Q: The target is a putative histone-like DNA-binding protein from Imperialibacter.
Target sequence: MSIQFKTVRRAEPGVVGGGQFKYYAAIERDRQVQMRQFIKAIWARSTVNMADVYAVIETFLQLIPEYLLDGRPIELGPLGKFSIGISSTGHLLPEEVNVYSIRNTRILFTPGNELKDQISLVKFVKVENDKLVLPTDVEPGQAA
Starting minibinder, the first parent: SDFEGREVRVEESEDGKSVLITITITLNGKPHTVTFEVPKEDYNEPIKEFLIALYEMMVLASQ

This is the structural model for those sequences.
Amino acid sequence: MSIQFKTVRRAEPGVVGGGQFKYYAAIERDRQVQMRQFIKAIWARSTVNMADVYAVIETFLQLIPEYLLDGRPIELGPLGKFSIGISSTGHLLPEEVNVYSIRNTRILFTPGNELKDQISLVKFVKVENDKLVLPTDVEPGQAA
Amino acid sequence: SDFEGREVRVEESEDGKSVLITITITLNGKPHTVTFEVPKEDYNEPIKEFLIALYEMMVLASQ
């Protein structure tokens, strides 16, 4: 299994006097795996009929936000742990803290060891575009 | 098509111990946004791509 990458040209960031253009690697994403394709792949690896596979996976995906919105962390073993985190405005006195102090809600994710082990085995394969992406000389401002 | 656009922003948490990944997916003209927080020592590009894929599937499952 491998991740494809391509060559892109960008100006070097943070260089005083304007950076020279350099070439960098950027991930070339393959087609998105559609839910139907994901279900078919699971079905091919099991003896469970496809309709039941679909029902189980859809319920799994729906339960993640349901438990998190209930304030319950979700431990999924090989994948890792999900829980809700917040940010808050600051107050001088404890009694000033209330529900309106909560600014942002986010999902804390701690990757599981199996997921991290699989990722450590990733191989990268360079792919060539039909044409190298080279902006014209008048496009040095495309750099971030 | 299922998704009209995808925006991903990566930034460090205020205490510098975590990475914040904000994913915005536009589906049927409606934006869906989530922010994930991952411990800095666990963050890399494959973890980011995994979270993007997971959120896309969660958005599709909620339709």
Every structure and every outcome here is computed; no affinity has been measured. Take D42->A first, in a loop of the binder. Will the target be bound less tightly after this mutation?

A: Yes, less tightly, by the prediction. In the parent, the binder's D42 lies against target P111 and K116 and forms a salt bridge with K116. A42 still touches P111 but has no charge to offer K116. The binder's E45 picks up a contact with target I27, which doesn't make up the difference. The likely reason is the lost charge pairing. The parent stays as it was.

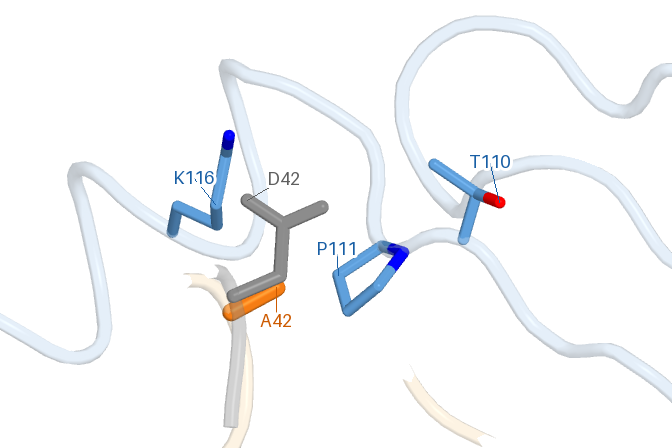
D42->A in close-up, with the old side chain in gray, the new one in orange and target residues T110, P111 and K116 in blue. Here and below, any dashes link polar atoms that lie close in one sampled model; some don't hold up in repeat predictions, and the text doesn't count them.

Q: What if the same position keeps a polar side chain? Rate D42->T as positive, negative, or null for affinity.

A: Negative, most likely. T42 keeps both of D42's neighbours, target P111 and K116, so contact alone isn't what goes missing. The salt bridge is. Threonine is polar but uncharged, and the two variants at this position together suggest that the negative charge facing K116 is what matters. The parent keeps D42.

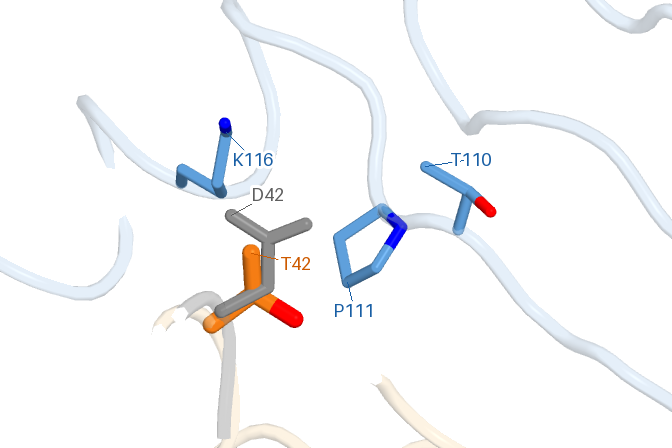
D42->T in close-up, with target residues T110, P111 and K116.

Q: Now the binder's helix 1. Could F50->Q give the binder a tighter hold on the target?

A: No, a much looser hold is predicted. F50 sits against target L79, F109 and L115, an entirely nonpolar set of neighbours. With Q50 the model no longer settles on a reliable placement, so there are no new contacts to compare. A plausible reason is that glutamine brings a polar amide to a greasy patch. F50 remains in the parent.

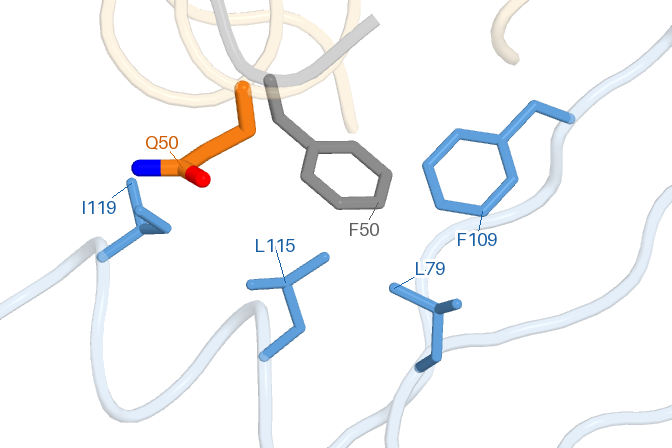
F50->Q in close-up, with target residues L79, F109, L115 and I119.

Q: F36 is on strand 3 of the binder. Will the target be bound less tightly after F36->Y?

A: Yes, less tightly, according to the model. F36 rests on target I107, and Y36 does too, so the listed contact doesn't separate the two. E45 of the binder even gains a contact with target I27. Tyrosine is essentially phenylalanine plus a hydroxyl, so the added polarity beside a nonpolar residue may be the cost, though that is only an inference. The parent is unchanged.

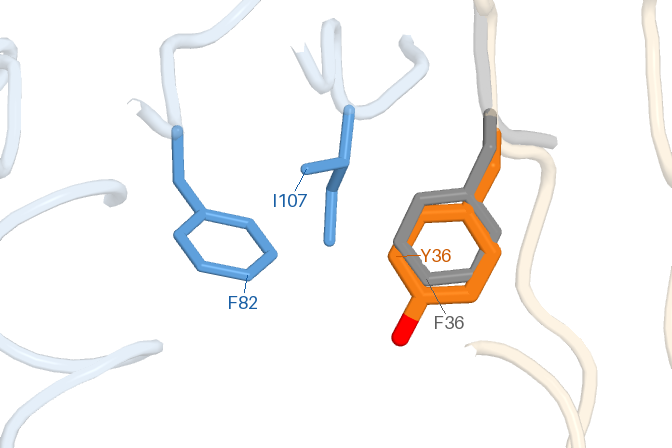
F36->Y in close-up, with target residues F82 and I107.

Q: Then try a nonpolar replacement that is smaller. Rate F36->V as positive, negative, or null for affinity.

A: Negative, most likely, and by a large margin. V36 still reaches target I107, and the binder's P46 gains a contact with target I3. Even so, the predicted loss is greater than with tyrosine. Valine is smaller and has no ring, so it probably covers less of the nonpolar surface here. F36 stays.

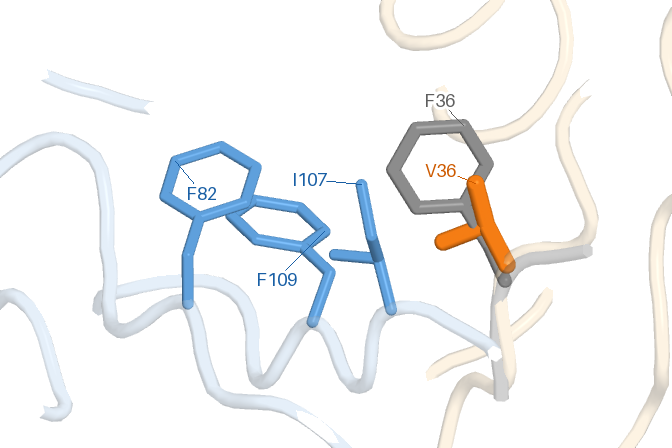
F36->V in close-up, with target residues F82, I107 and F109.

Q: Back to position 50, this time with a larger aromatic. Could F50->W give the binder a tighter hold on the target?

A: No, a looser hold is expected. W50 keeps all three of F50's target contacts, L79, F109 and L115, and adds F82. On contacts alone it looks like a gain, so they don't explain the result. Tryptophan's extra bulk may be hard to accommodate, but nothing in the contacts shows that directly. The parent keeps F50.

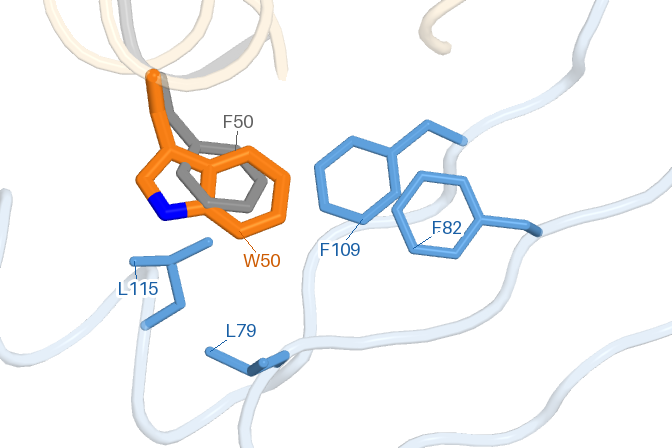
F50->W in close-up, with target residues L79, F82, F109 and L115.

Q: Two mutations together: T35->L on strand 3 and E56->I on helix 1. Will the target be bound less tightly after both?

A: Yes, less tightly, the prediction says. T35 lies against target R106, and its backbone hydrogen-bonds with the backbone of I107. L35 keeps both interactions. At position 56, glutamate and isoleucine alike make only marginal contact with target Q32. The contacts therefore don't account for the drop, and the pair can't be split to say which mutation is responsible. Neither is carried forward.

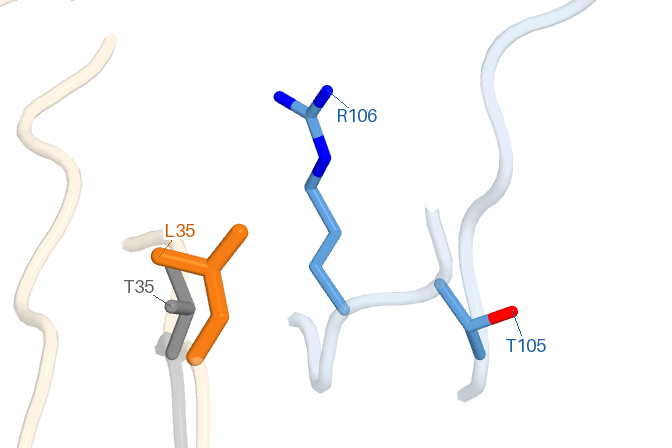
T35->L in close-up, with target residues T105 and R106.

Q: Another pair, both on strand 3: E37->R and P39->G. Rate them as positive, negative, or null for affinity.

A: Negative, most likely, and strongly so. E37 does a lot in the parent: it lies against target R106 and L108, forms a salt bridge with R106, and pairs through its backbone with I107 and F109. P39 makes only a light contact with target F109 and T110. The variant has no dependable predicted placement. Arginine at 37 would set positive charge against R106, a likely problem, but the glycine came along with it and its share is unknown. The parent keeps E37 and P39.

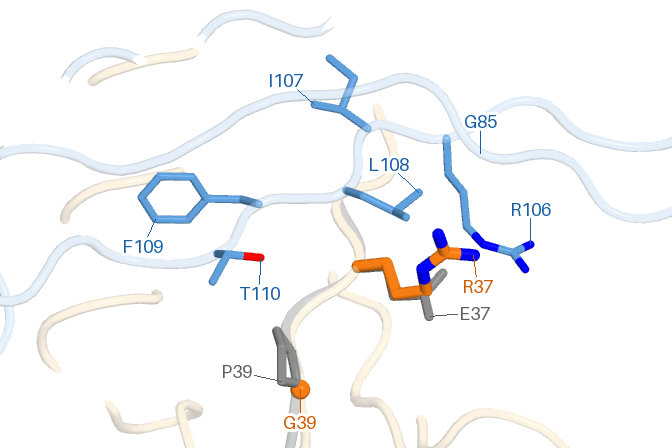
E37->R and P39->G in close-up, laid onto the earlier design's pose, with target residues G85, R106, I107, L108, F109 and T110.

Q: L54 is on helix 1. Could L54->Y give the binder a tighter hold on the target?

A: No, a much looser hold is predicted. L54 touches target F82. Y54 keeps that contact and adds I64, but two other binder residues lose ground: V38 no longer meets target F109, and M58 no longer meets I64. The bulkier tyrosine may be disturbing its neighbours, gaining one contact at the expense of others. L54 stays in the parent.

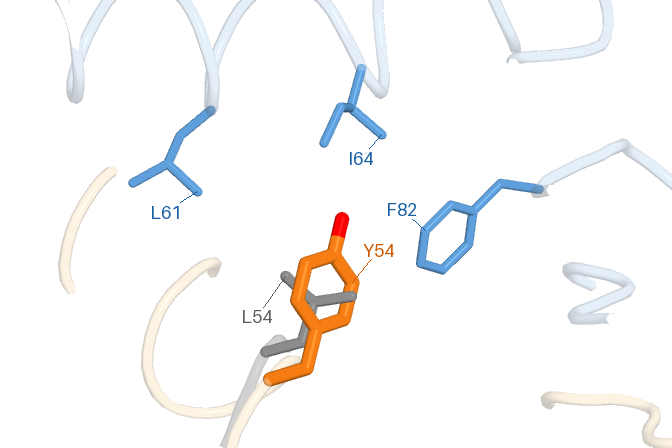
L54->Y in close-up, with target residues L61, I64 and F82.

Q: Next, V34->F on strand 3 with P46->R at the helix 1 end near the loop. Will the target be bound less tightly after this pair?

A: Yes, far less tightly, by the model's estimate. V34 sits on target I107, and P46 on target I119. With both replaced, the predicted complex is too uncertain to give contacts. A charged arginine beside nonpolar I119 is a reasonable suspect, but the larger side chain at 34 could matter as well, and this variant doesn't separate them. The parent keeps V34 and P46.

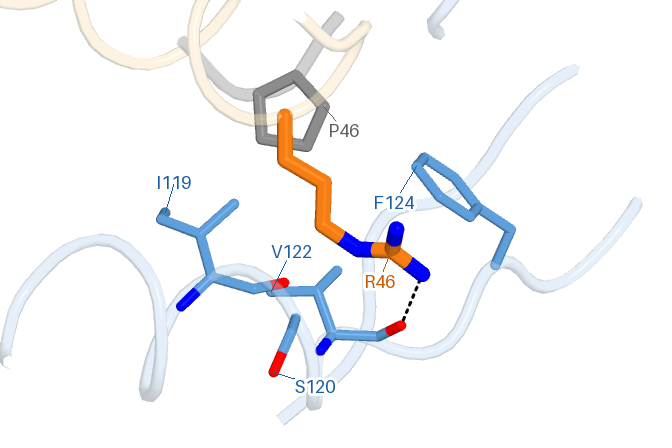
P46->R in close-up, with target residues I119, S120, V122 and F124.

Q: Two helix 1 positions at once: F50->M and L54->P. Rate them as positive, negative, or null for affinity.

A: Negative, most likely, by a wide margin. The parent's F50 covers target L79, F109 and L115, while L54 covers F82. The variant gives no trustworthy arrangement in which to look for replacements. Proline within a helix commonly disrupts it, which makes L54->P a likely contributor, but the effect of methionine at 50 can't be read from this pair. Both original residues stay.

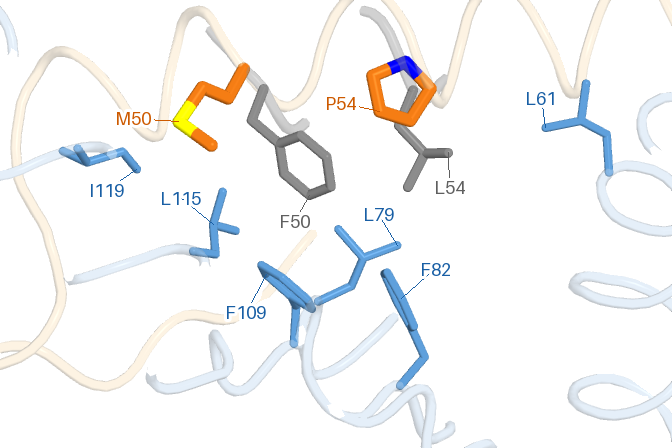
F50->M and L54->P in close-up, laid onto the earlier design's pose, with target residues L61, L79, F82, F109, L115 and I119.

Q: Positions 46 and 50 again, now with P46->I and F50->L together. Could they give the binder a tighter hold on the target?

A: Yes, a tighter hold is predicted. P46 touches only target I119, whereas I46 meets I3, I119 and V122. L50 keeps F109 but gives up L79 and L115, and the binder's I47 trades L115 for F109. The wider nonpolar contact at 46 may outweigh what is lost at 50, though the two mutations arrive together and the credit can't be divided. Both are carried forward: the parent now has I46 and L50.

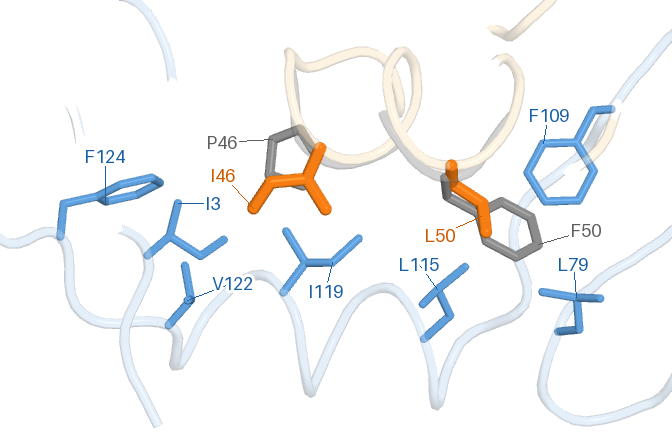
P46->I and F50->L in close-up, with target residues I3, L79, F109, L115, I119, V122 and F124.

Q: From this new parent, take V8->I on strand 1 with F36->A on strand 3. Will the target be bound less tightly?

A: Yes, far less tightly, the prediction suggests. V8 has no steady contact with the target, while F36 rests on target I107. The variant has no reliable placement. Alanine leaves very little side chain to cover I107, which agrees with the poor showing of valine there, but V8->I can't be formally cleared. The parent keeps V8 and F36.

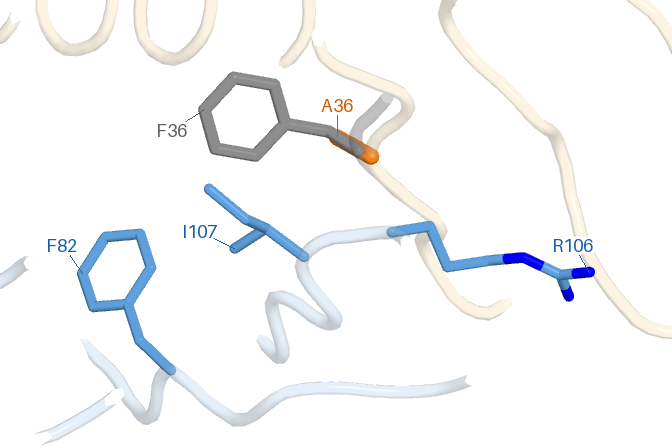
F36->A in close-up, with target residues F82, R106 and I107.

Q: Position 56 comes up again, alone this time. Rate E56->L as positive, negative, or null for affinity.

A: Negative, most likely. E56 and L56 both make only slight contact with target Q32. Elsewhere the variant gains: the binder's L50 reaches target L115, and M57 reaches F38. Those additions don't rescue the prediction. One possible reason is that a greasy side chain suits polar Q32 less well than a charged one, but the contacts give little direct support. E56 stays.

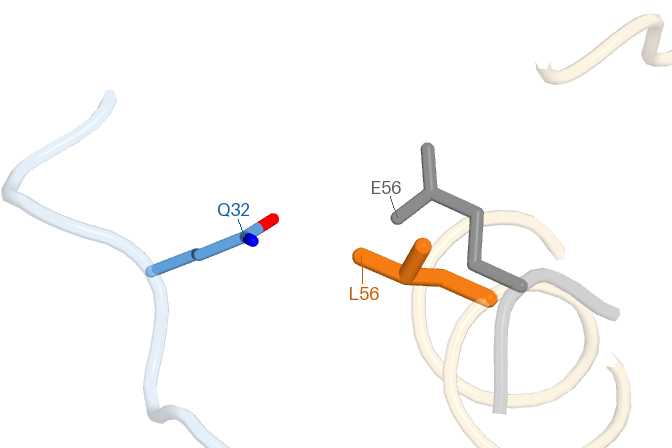
E56->L in close-up, with target residue Q32.

Q: E49 is also on helix 1. Could E49->V give the binder a tighter hold on the target?

A: No, a much looser hold is expected. E49 forms a salt bridge with target R29. Valine has no charge and can't do so, and the model finds no stable answer for where the variant sits. Losing the partner for R29 is the likely cause. The parent keeps E49.

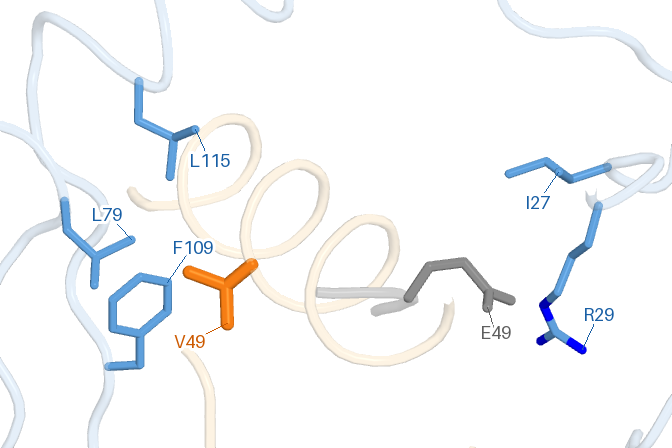
E49->V in close-up, laid onto the earlier design's pose, with target residues I27, R29, L79, F109 and L115.

Q: Now test the isoleucine brought in at position 46. Will the target be bound less tightly after I46->E?

A: Yes, less tightly, as modelled. I46 lies against target I3, I119 and V122. E46 still touches I3 and I119 but loses V122, and the binder's K48 comes close to target R29, like charge near like charge. Glutamate's charge is probably a poor match for these nonpolar neighbours. I46 remains in the parent.

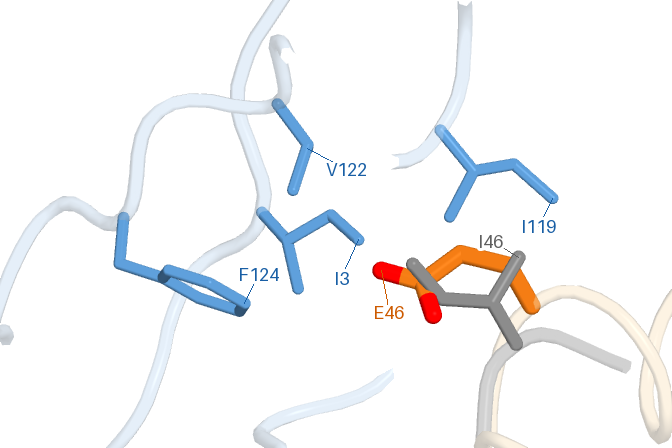
I46->E in close-up, with target residues I3, I119, V122 and F124.

Q: Return to position 49, keeping the charge but shortening the side chain. Rate E49->D as positive, negative, or null for affinity.

A: Positive, most likely. D49 keeps the salt bridge with target R29, and the binder's E45 now forms one with R29 too. The binder's positive R6 is no longer close to R29, although K48 now is. A second negative partner for R29 is the plausible source of the gain. D49 is carried forward, joining I46 and L50 in the parent.

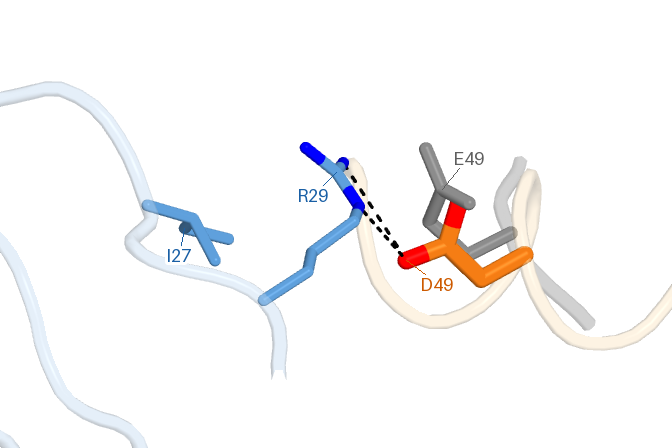
E49->D in close-up, with target residues I27 and R29.

Q: Another pair: E37->W on strand 3 and M58->V on helix 1. Could they give the binder a tighter hold on the target?

A: No, a much looser hold is predicted. E37 has its salt bridge with target R106, its contact with L108 and its backbone pairing with I107 and F109; M58 covers target I64 and P65. The variant's predicted placement can't be relied on. Tryptophan can't replace the charge facing R106, which may well hurt, but M58->V could contribute too. The parent is unchanged.

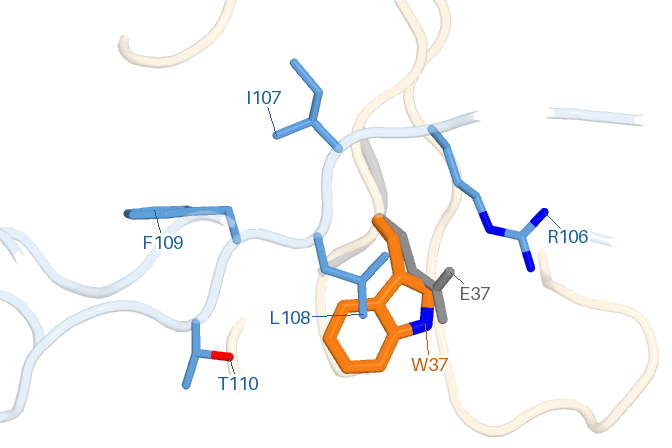
E37->W in close-up, laid onto the earlier design's pose, with target residues R106, I107, L108, F109 and T110.

Q: Which design is the overall best, and how does it compare with the start?

A: It is the parent carrying P46->I, F50->L and E49->D, and it is predicted to bind far more tightly than the starting design. Whether it binds in reality is unknown.
Final sequence: SDFEGREVRVEESEDGKSVLITITITLNGKPHTVTFEVPKEDYNEIIKDLLIALYEMMVLASQ

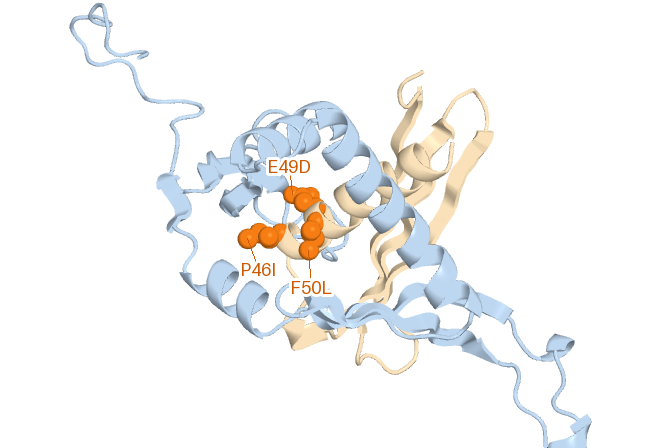
The whole final complex, with the target in pale blue, the binder in pale orange and the side chains that differ from the start as orange spheres.

Q: So what does this target want from a binder?

A: The predictions favor negative charge opposite the target's basic residues. Position 42 wants aspartate facing K116, since neither alanine nor threonine holds up. Position 49 wants an acid facing R29: aspartate does better than glutamate, and valine does badly. Glutamate at 37 pairs with R106, and both variants that replace it fare much worse, though each also carries a second mutation.

Between those charges, the predictions favor well-fitted nonpolar side chains. Position 36 wants phenylalanine on I107; tyrosine, valine and, in a pair, alanine all lose. Position 46 suits isoleucine against I3 and I119, and glutamate is worse there. Position 50 should stay nonpolar, near F109: glutamine is much worse and tryptophan worse, while leucine is accepted alongside P46->I, so its own effect is unproven. Leucine at 54 suits F82 better than tyrosine does.

What to avoid is polar or charged groups in the nonpolar patch, lost acids beside R29, R106 or K116, and extra bulk added just to collect contacts. Tryptophan at 50 and tyrosine at 54 both gain a contact and still lose. At position 56, by Q32, keeping glutamate is the safer choice: leucine alone is worse, and isoleucine is worse in a pair, for reasons the contacts leave mostly open.